# Tuning a nanobody loop against a bacterial topoisomerase II

A glutamine sits in a loop beside a patch of hydrophobic side chains, offering both its backbone and its amide for hydrogen bonds. It marks the site explored here on topoisomerase II from Chromatiaceae, in a sequence that may represent a single domain of the enzyme. The binder was a 118-residue nanobody.

Target sequence: MQRYYFTLDIPASEYLRYYSGAAARALVKTHDGRTLSLPAVNLRRFVTNAGIRGTFCLTVDDDQRFVSLERQDHATPGVRA

Starting nanobody: QVQLVEYGGGSVQAGGYLRLSCVASGSTSKINEMGWYRQAPGKERELVASIDRGGSTNYADSVKGRFTISRDNAKNTVYLQMNSLKPEDTAVYYCAAIFPGDVALYYWGQGTQVTVSS

Predicted structure:
């Protein structure tokens, strides 16, 4: 299992234009400087009226198969220590 | 860990030619697809050409018929022959190596400048 962390700030209009299609893929830059291409369908459950925002942890197996994607930050206003 | 180093960039007149090469080193055994992307100022990085281990190629429409990608699997090296160059081909060219999967992992080179003057 390998884990990757990345931060997204995709406006709702950009999401609808480029990432809402069934075959769409997202290119994301991880915090450690690598680039991933993942199916955009894996982001769909995180979409709000503001688009997609937050920090995510992606887990893949040793063959780069998708295992899980989880939000790591809060959507609640305020600073977390 | 994979490192990619590009060679062969430079300046040429329109109608000229250049040959780029890219050498992959490190943990290269799982790389299937290698290729070239380019980024002009103020534009997003775009695919130019790619090739897999089996030799299957893919080209951007804008370069089809002018550019040829090839690969030496034993040396983990990919080449881009660029013929009939146009000013629109001016960009930084990046080598890419892709670990395949549902979630593909991309490695990038530092980039090499190609400038085509009219």
């Amino acid at each position: 299992m390998q884990r990757y962390y990345f931060t997204l700030d995709i406006p709702a209009s950009e999401y609808l234009r480029y990432y809402s299609g069934a075959a769409a893929r997202a290119l994301v830059k991880t915090h450690d400087g690598r680039t991933l291409s993942l199916p955009a369908v894996n982001l769909r459950r995180f979409v709000t009226n503001a688009g997609i925002r937050g920090t995510f942890c992606l887990t893949v197996d040793d063959d780069q198969r998708f295992v899980s994607l989880e939000r790591q930050d809060h959507a609640t206003p305020g600073v977390r220590a | 860990q994979v490192q990619l180093v590009e060679y062969g960039g430079g300046s040429v007149q329109a109608g000229g030619y250049l040959r780029l090469s890219c050498v992959a080193s490190g943990s290269t055994s799982k790389i299937n697809e290698m290729g070239w992307y380019r980024q002009a100022p103020g534009k997003e990085r775009e695919l130019v050409a790619s090739i897999d281990r089996g030799g299957s190629t893919n080209y951007a429409d804008s370069v089809k018929g002018r550019f040829t990608i090839s690969r030496d699997n034993a040396k983990n090296t990919v080449y881009l022959q660029m013929n009939s160059l146009k000013p629109e081909d001016t960009a930084v060219y990046y080598c890419a190596a892709i670990f395949p999967g549902d979630v593909a992992l991309y490695y990038w080179g530092q980039g090499t400048q190609v400038t085509v003057s009219s």

Every structure and outcome below reflects a computer prediction, not a laboratory measurement. Residues are numbered sequentially along each chain, without an antibody numbering scheme.

That glutamine is Gln64, and the starting nanobody met it with CDR3, its third antigen-binding loop. The loop then ran along a target strand, with binder Ala104 and Tyr106 pairing backbone to backbone with target Ser37 and Thr35. Outside CDR3, binder Lys30 hydrogen-bonded to the backbone of target Asp62, and framework residue Trp108 to target Thr35.

A script chose the swaps. Each candidate was built from and compared with the parent sequence, meaning the best design up to that point.

## 1. V103T

Binder Val103 nestled among target Leu36, Leu38, Leu58, Val60 and Phe66, while its backbone hydrogen-bonded to Gln64. With V103T, the binder ended up with worse predicted binding, and the swap was dropped.

The model could not place this candidate reliably. Threonine is nearly the same shape as valine, so the likely cost was putting a hydroxyl into a hydrophobic pocket.

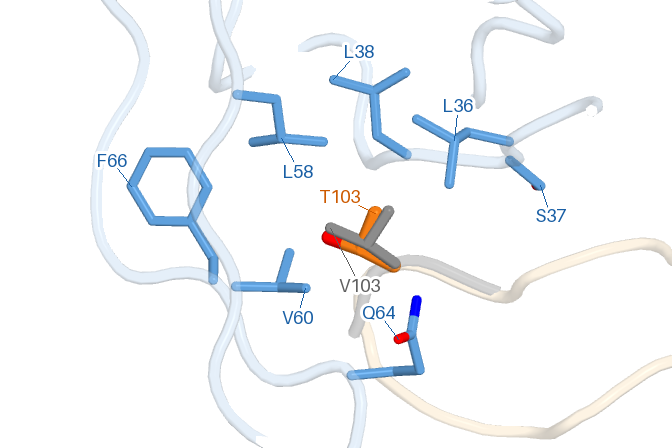
V103T, with the old side chain in gray, the new one in orange and target residues, including Leu36, Leu38, Val60 and Phe66, in blue. In every panel, a dashed line is a polar contact in that particular model; the text goes by what most predictions agree on, which may be fewer bonds.

## 2. Y106F

Besides its backbone pairing, binder Tyr106 rested against target Leu27 and Thr35. Removing its hydroxyl with Y106F left predicted binding about as it was, so the parent sequence kept tyrosine.

Phenylalanine preserved those contacts, and binder Trp108 gained packing against target Thr35. The hydroxyl apparently contributed little.

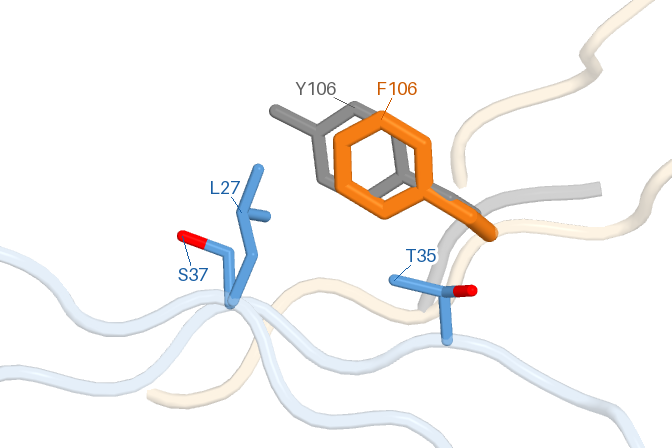
Y106F beside target Leu27, Thr35 and Ser37.

## 3. G101R

G101R put a long, charged side chain on binder Gly101, which only grazed target Arg25, Asp63 and Gln64. Predicted binding deteriorated sharply against the parent sequence, and glycine stayed.

No dependable structure emerged to explain the loss. The loop may need glycine's backbone freedom, or arginine may have been crowded or repelled near target Arg25.

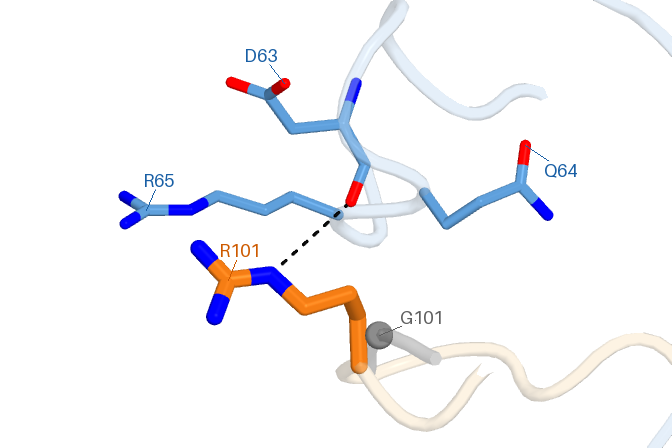
G101R with target Asp63, Gln64 and Arg65.

## 4. L105N

Binder Leu105 lay against target Arg34 and Leu36. After L105N, the binder was expected to bind far more loosely, and the swap was discarded.

Its position on the target became uncertain. Leucine can cover both another leucine and the hydrocarbon stem of an arginine, a job for which asparagine's polar amide is probably ill suited.

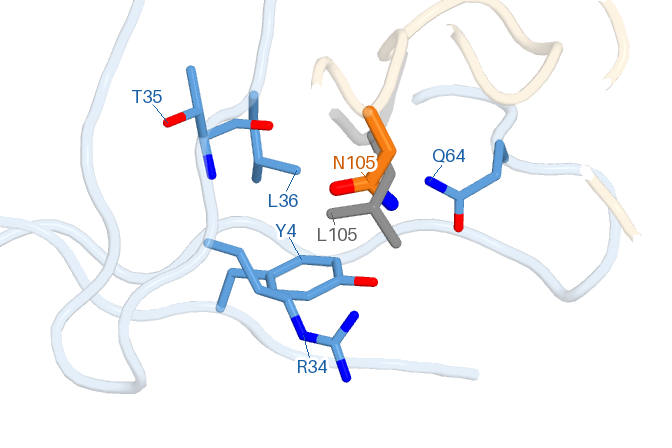
L105N near target Tyr4, Arg34 and Leu36.

## 5. D102S

Binder Asp102 hydrogen-bonded through its backbone to target Arg25 and Gln64. It also leaned on Arg65 and Phe66, with its side chain bonding to the Phe66 backbone. Carrying D102S, the binder was essentially unchanged in predicted binding, and aspartate was retained.

Serine lost the packing but kept the hydrogen bonds. This suggests that reaching the target backbone mattered more than carrying a negative charge.

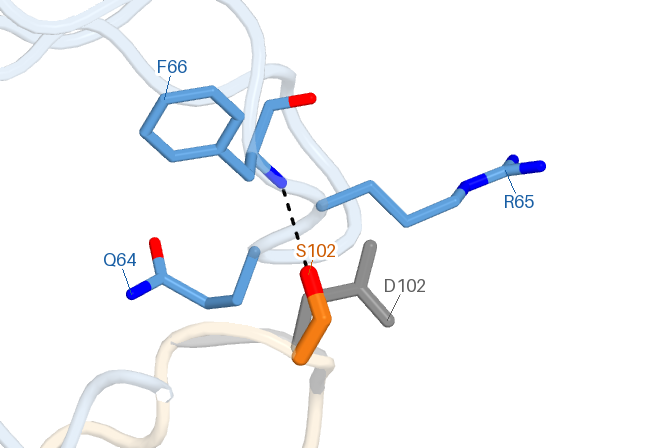
D102S alongside target Gln64, Arg65 and Phe66.

## 6. D102L and Y106W

This candidate replaced binder Asp102, a partner of the target Phe66 backbone, and enlarged Tyr106, which touched target Leu27 and Thr35. With D102L and Y106W, the binder ended up far worse in the prediction, and neither swap was kept.

There was no trustworthy model of the complex. Leucine cannot make the side-chain hydrogen bond that aspartate and serine shared, which is a plausible cause, but tryptophan's bulk could also have contributed.

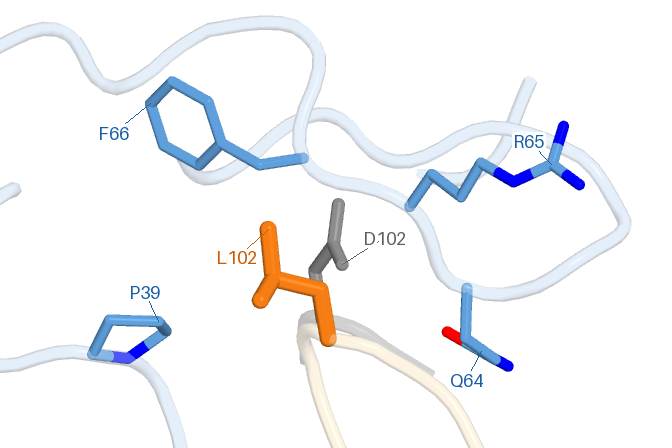
D102L with target Pro39, Gln64, Arg65 and Phe66.

## 7. L105S

L105S shortened the binder leucine that covered target Arg34 and Leu36. The swap weakened computed binding, so leucine remained.

The new contacts could not be read with confidence. Serine and asparagine differ in size but both fell short, which points to a need for nonpolar surface here.

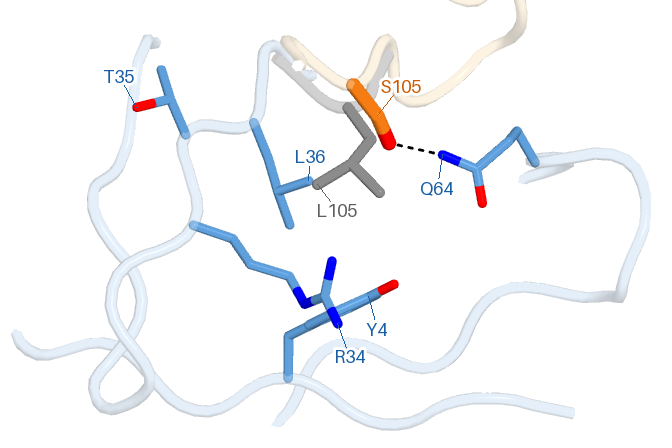
L105S near target Tyr4, Arg34 and Leu36.

## 8. V103F

V103F introduced an aromatic ring where the binder's valine met the pocket lined by target Leu38, Leu58 and Phe66. Modelled binding deteriorated relative to the parent sequence, which stood unchanged.

The model settled on no clear arrangement. Phenylalanine is amply hydrophobic, so its size or shape was the more likely problem.

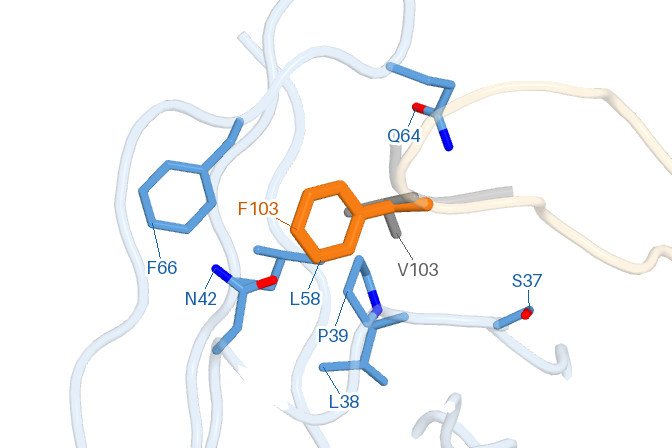
V103F among target Leu38, Pro39, Leu58 and Phe66.

## 9. V103W

Tryptophan, the largest side chain, came next in place of binder Val103 in the same hydrophobic pocket. After V103W, the binder was predicted to hold on much more loosely, and valine stayed.

Again the placement was unreliable. A steeper loss than with phenylalanine fits a pocket with little spare room, where extra bulk could pull the binder's backbone away from target Gln64.

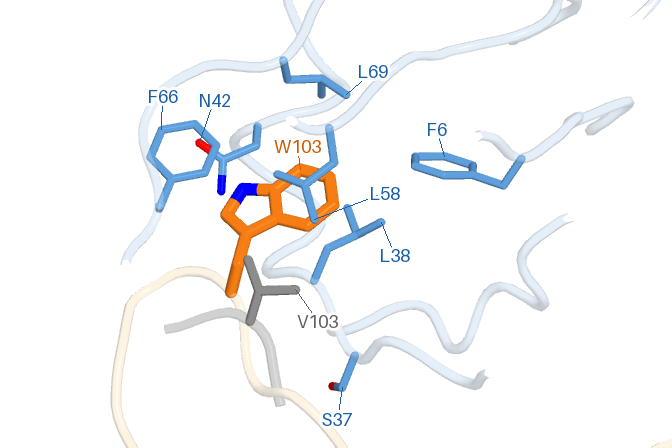
V103W with target Phe6, Leu38, Leu58, Phe66 and Leu69.

## 10. V103I and Y106W

V103I added a single carbon to the binder's pocket-filling valine, while Y106W widened the ring beside target Leu27 and Thr35. Carrying both, the binder was impaired in predicted binding, and the pair was set aside.

No convincing complex was produced. Even isoleucine may be too large for the pocket, but neither swap was tested alone, so tryptophan could equally have been responsible.

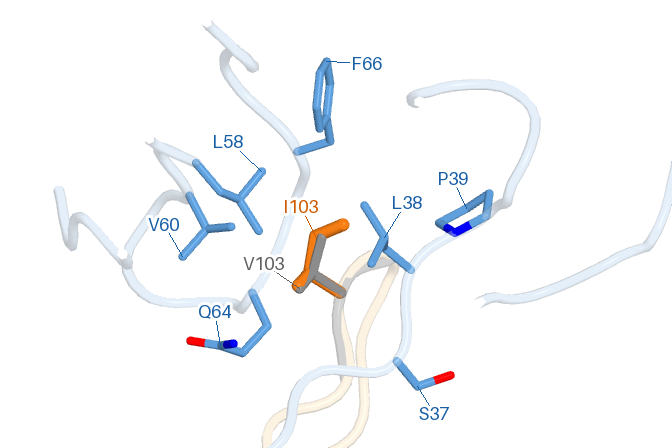
V103I among target Leu38, Leu58, Val60 and Phe66.

## 11. P100L and G101T

Binder Pro100 and Gly101 both brushed target Asp63 and Gln64, and the glycine also skimmed Arg25. With P100L and G101T, computed binding ended up far worse, and both were rejected.

The prediction left the contacts unresolved. Proline and glycine strongly influence loop shape, so either swap might have distorted CDR3. The result echoed G101R, although the effects cannot be separated here.

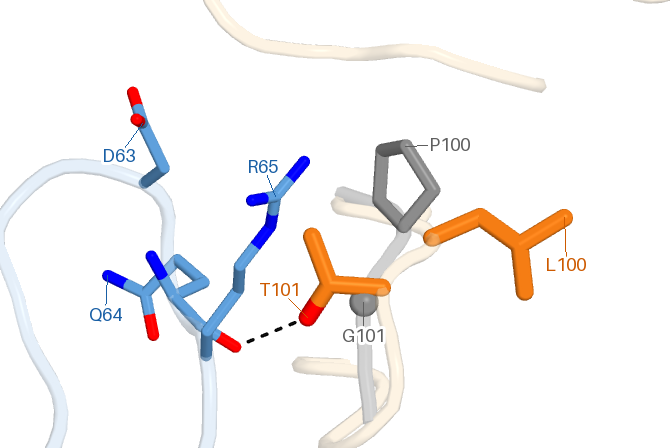
P100L and G101T beside target Asp63, Gln64 and Arg65.

## 12. F99I

Binder Phe99 had no consistent contact with the target. Exchanging its ring for a branched aliphatic side chain, F99I, strengthened predicted binding, and this candidate became the parent sequence.

Ile99 packed against target Gln64, and further along the loop binder Tyr107 gained contact with target Arg34. Isoleucine may have fitted the base of CDR3 better, helping both sides of the loop settle onto the target.

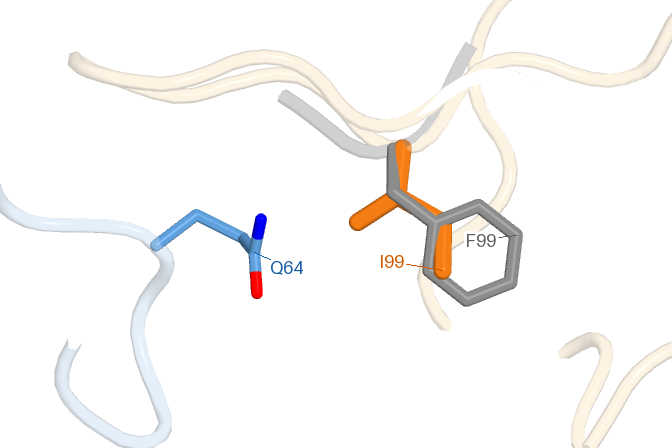
F99I next to target Gln64.

## 13. I99D

Binder Ile99, now resting on target Gln64, was exchanged for a short acid. After I99D, the binder was expected to bind more loosely, so isoleucine was kept.

Aspartate made no lasting target contact, and binder Tyr107 lost its packing on target Arg34. The contacts that arrived with isoleucine left with it, supporting the idea that it helped position the loop.

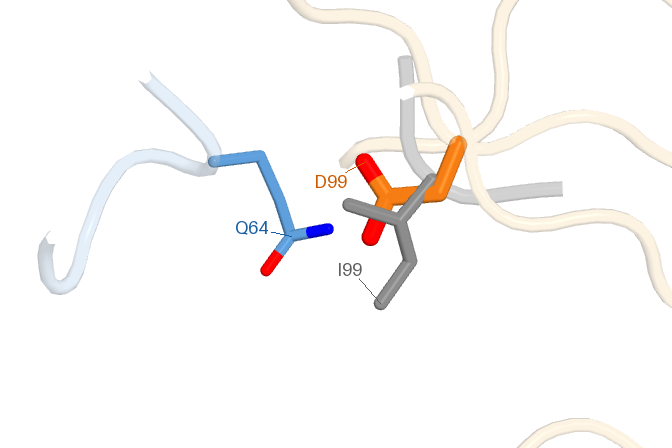
I99D next to target Gln64.

## 14. G101S and D102Y

In the parent sequence, binder Gly101 lightly touched target Arg25 and Gln64, while Asp102 bonded to both through its backbone and lay against Arg65. Carrying G101S and D102Y, the binder was severely impaired in modelled binding, and neither swap went forward.

Ser101 hydrogen-bonded to the backbone of target Asp63 and Gln64. Tyr102 reached target Pro39, Asn42 and Phe66, bonding to Asn42, but lacked the backbone pairing with Gln64. Packing also vanished between binder Ile99, Val103 and Leu105 and target Gln64, Leu38 and Tyr4, respectively. Together, the swaps seem to have gained local contacts at the expense of the whole loop's fit.

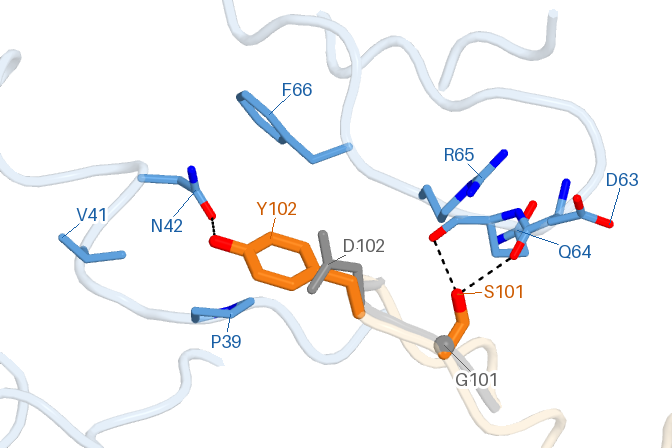
G101S and D102Y with target Pro39, Asn42, Asp63, Gln64 and Phe66.

## 15. Y106K

Binder Tyr106 lay on target Thr35 and paired with its backbone. With Y106K, the binder ended up worse in predicted binding, and tyrosine remained.

Lysine kept the same contacts, so they do not explain the loss. Since phenylalanine was tolerated, a flat ring may suit this spot better than a flexible, positively charged chain.

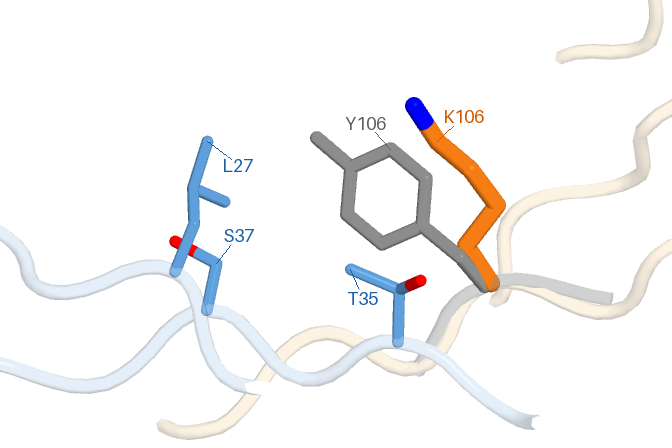
Y106K beside target Leu27, Thr35 and Ser37.

## 16. D102E

D102E lengthened the binder aspartate that touched target Arg65 and bonded through its backbone to Arg25 and Gln64. The swap strengthened computed binding and joined F99I in the parent sequence.

Glutamate kept those backbone bonds, packed against target Pro39 instead of Arg65, and hydrogen-bonded to the Phe66 backbone. Binder Val103 lost contact with target Leu58. Aspartate had made the Phe66 bond in the starting design but no longer showed it after F99I, so the extra reach may have made that bond easier to form.

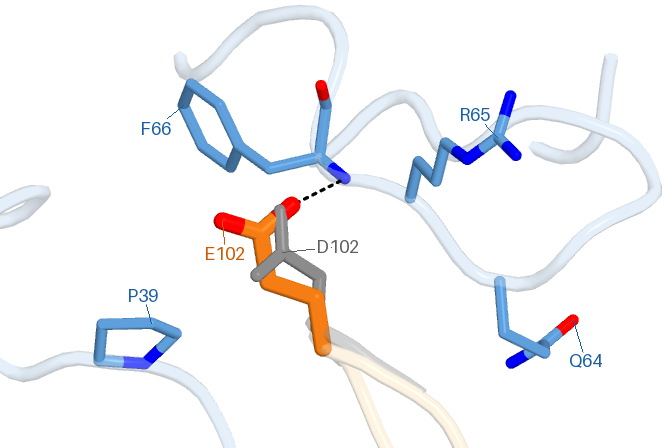
D102E with target Pro39, Gln64, Arg65 and Phe66.

## 17. I99E

I99E placed glutamate where the binder's isoleucine met target Gln64. Predicted binding deteriorated against the parent sequence, and the swap was dropped.

Glu99 made only glancing contact with Gln64, and binder Tyr107 lost a hydrogen bond it had been making to target Arg34. Both acids thus fell short of isoleucine, suggesting a preference for compact nonpolar packing.

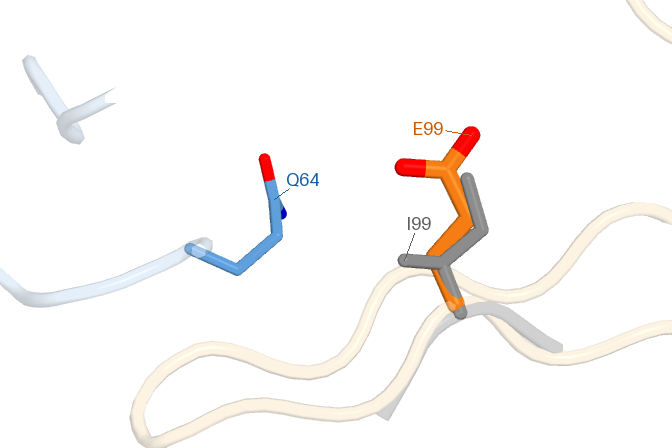
I99E next to target Gln64.

## 18. P100Y and Y107E

Binder Pro100 scarcely met target Gln64, whereas Tyr107 both lay against and hydrogen-bonded to target Arg34. After P100Y and Y107E, the binder was predicted to bind more tightly, and both swaps were kept.

Glu107 maintained the packing and formed a salt bridge with Arg34, while binder Glu102 gained packing on target Phe66. Tyr100 remained at the fringe of the interface. The charge pair is an appealing explanation, but replacing proline could also have adjusted the loop, and neither swap was tested alone.

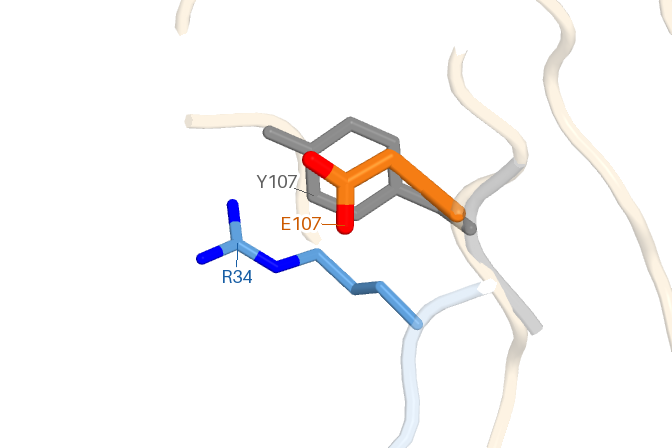
Y107E next to target Arg34.

## What this target wants from a binder

Candidate 18 was the best design overall, carrying F99I, P100Y, D102E and Y107E. Its predicted binding was far better than that of the starting nanobody, and its interface was modelled with confidence.

Final nanobody: QVQLVEYGGGSVQAGGYLRLSCVASGSTSKINEMGWYRQAPGKERELVASIDRGGSTNYADSVKGRFTISRDNAKNTVYLQMNSLKPEDTAVYYCAAIIYGEVALYEWGQGTQVTVSS

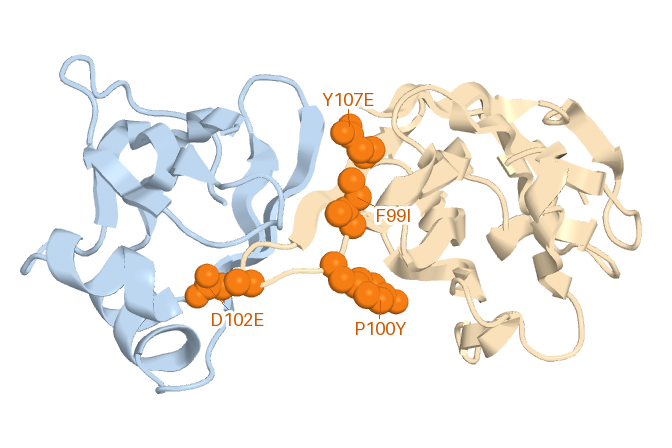
The whole final complex, with the target in pale blue, the binder in pale orange and side chains that differ from the start as orange spheres.

The predictions favor a CDR3 whose backbone pairs with the target: binder positions 102 and 103 with Gln64, 104 with Ser37, and 106 with Thr35. At its center they favor a small hydrophobic residue, Val103, in the pocket formed by target Leu36, Leu38, Val60 and Phe66. Beside it, nonpolar Leu105 covers target Tyr4, Arg34 and Leu36.

Around that core, the preferred binder residues are isoleucine at 99, a side chain at 102 that can hydrogen-bond to the target Phe66 backbone (glutamate did best), and tyrosine or phenylalanine at 106. Glu107 pairs with target Arg34, though its benefit was seen only alongside Tyr100. Binder Trp108, never varied, rests on target Arg34 and Thr35.

The predictions argue against polar or aromatic residues at binder position 103, small polar residues at 105, acids at 99 and lysine at 106. Leucine or tyrosine at 102 and tryptophan at 106 are suspect, but appeared only in paired swaps. Gly101 is best left alone: it hardly touched the target, yet every candidate that replaced it, singly or with another swap, was predicted to bind far worse.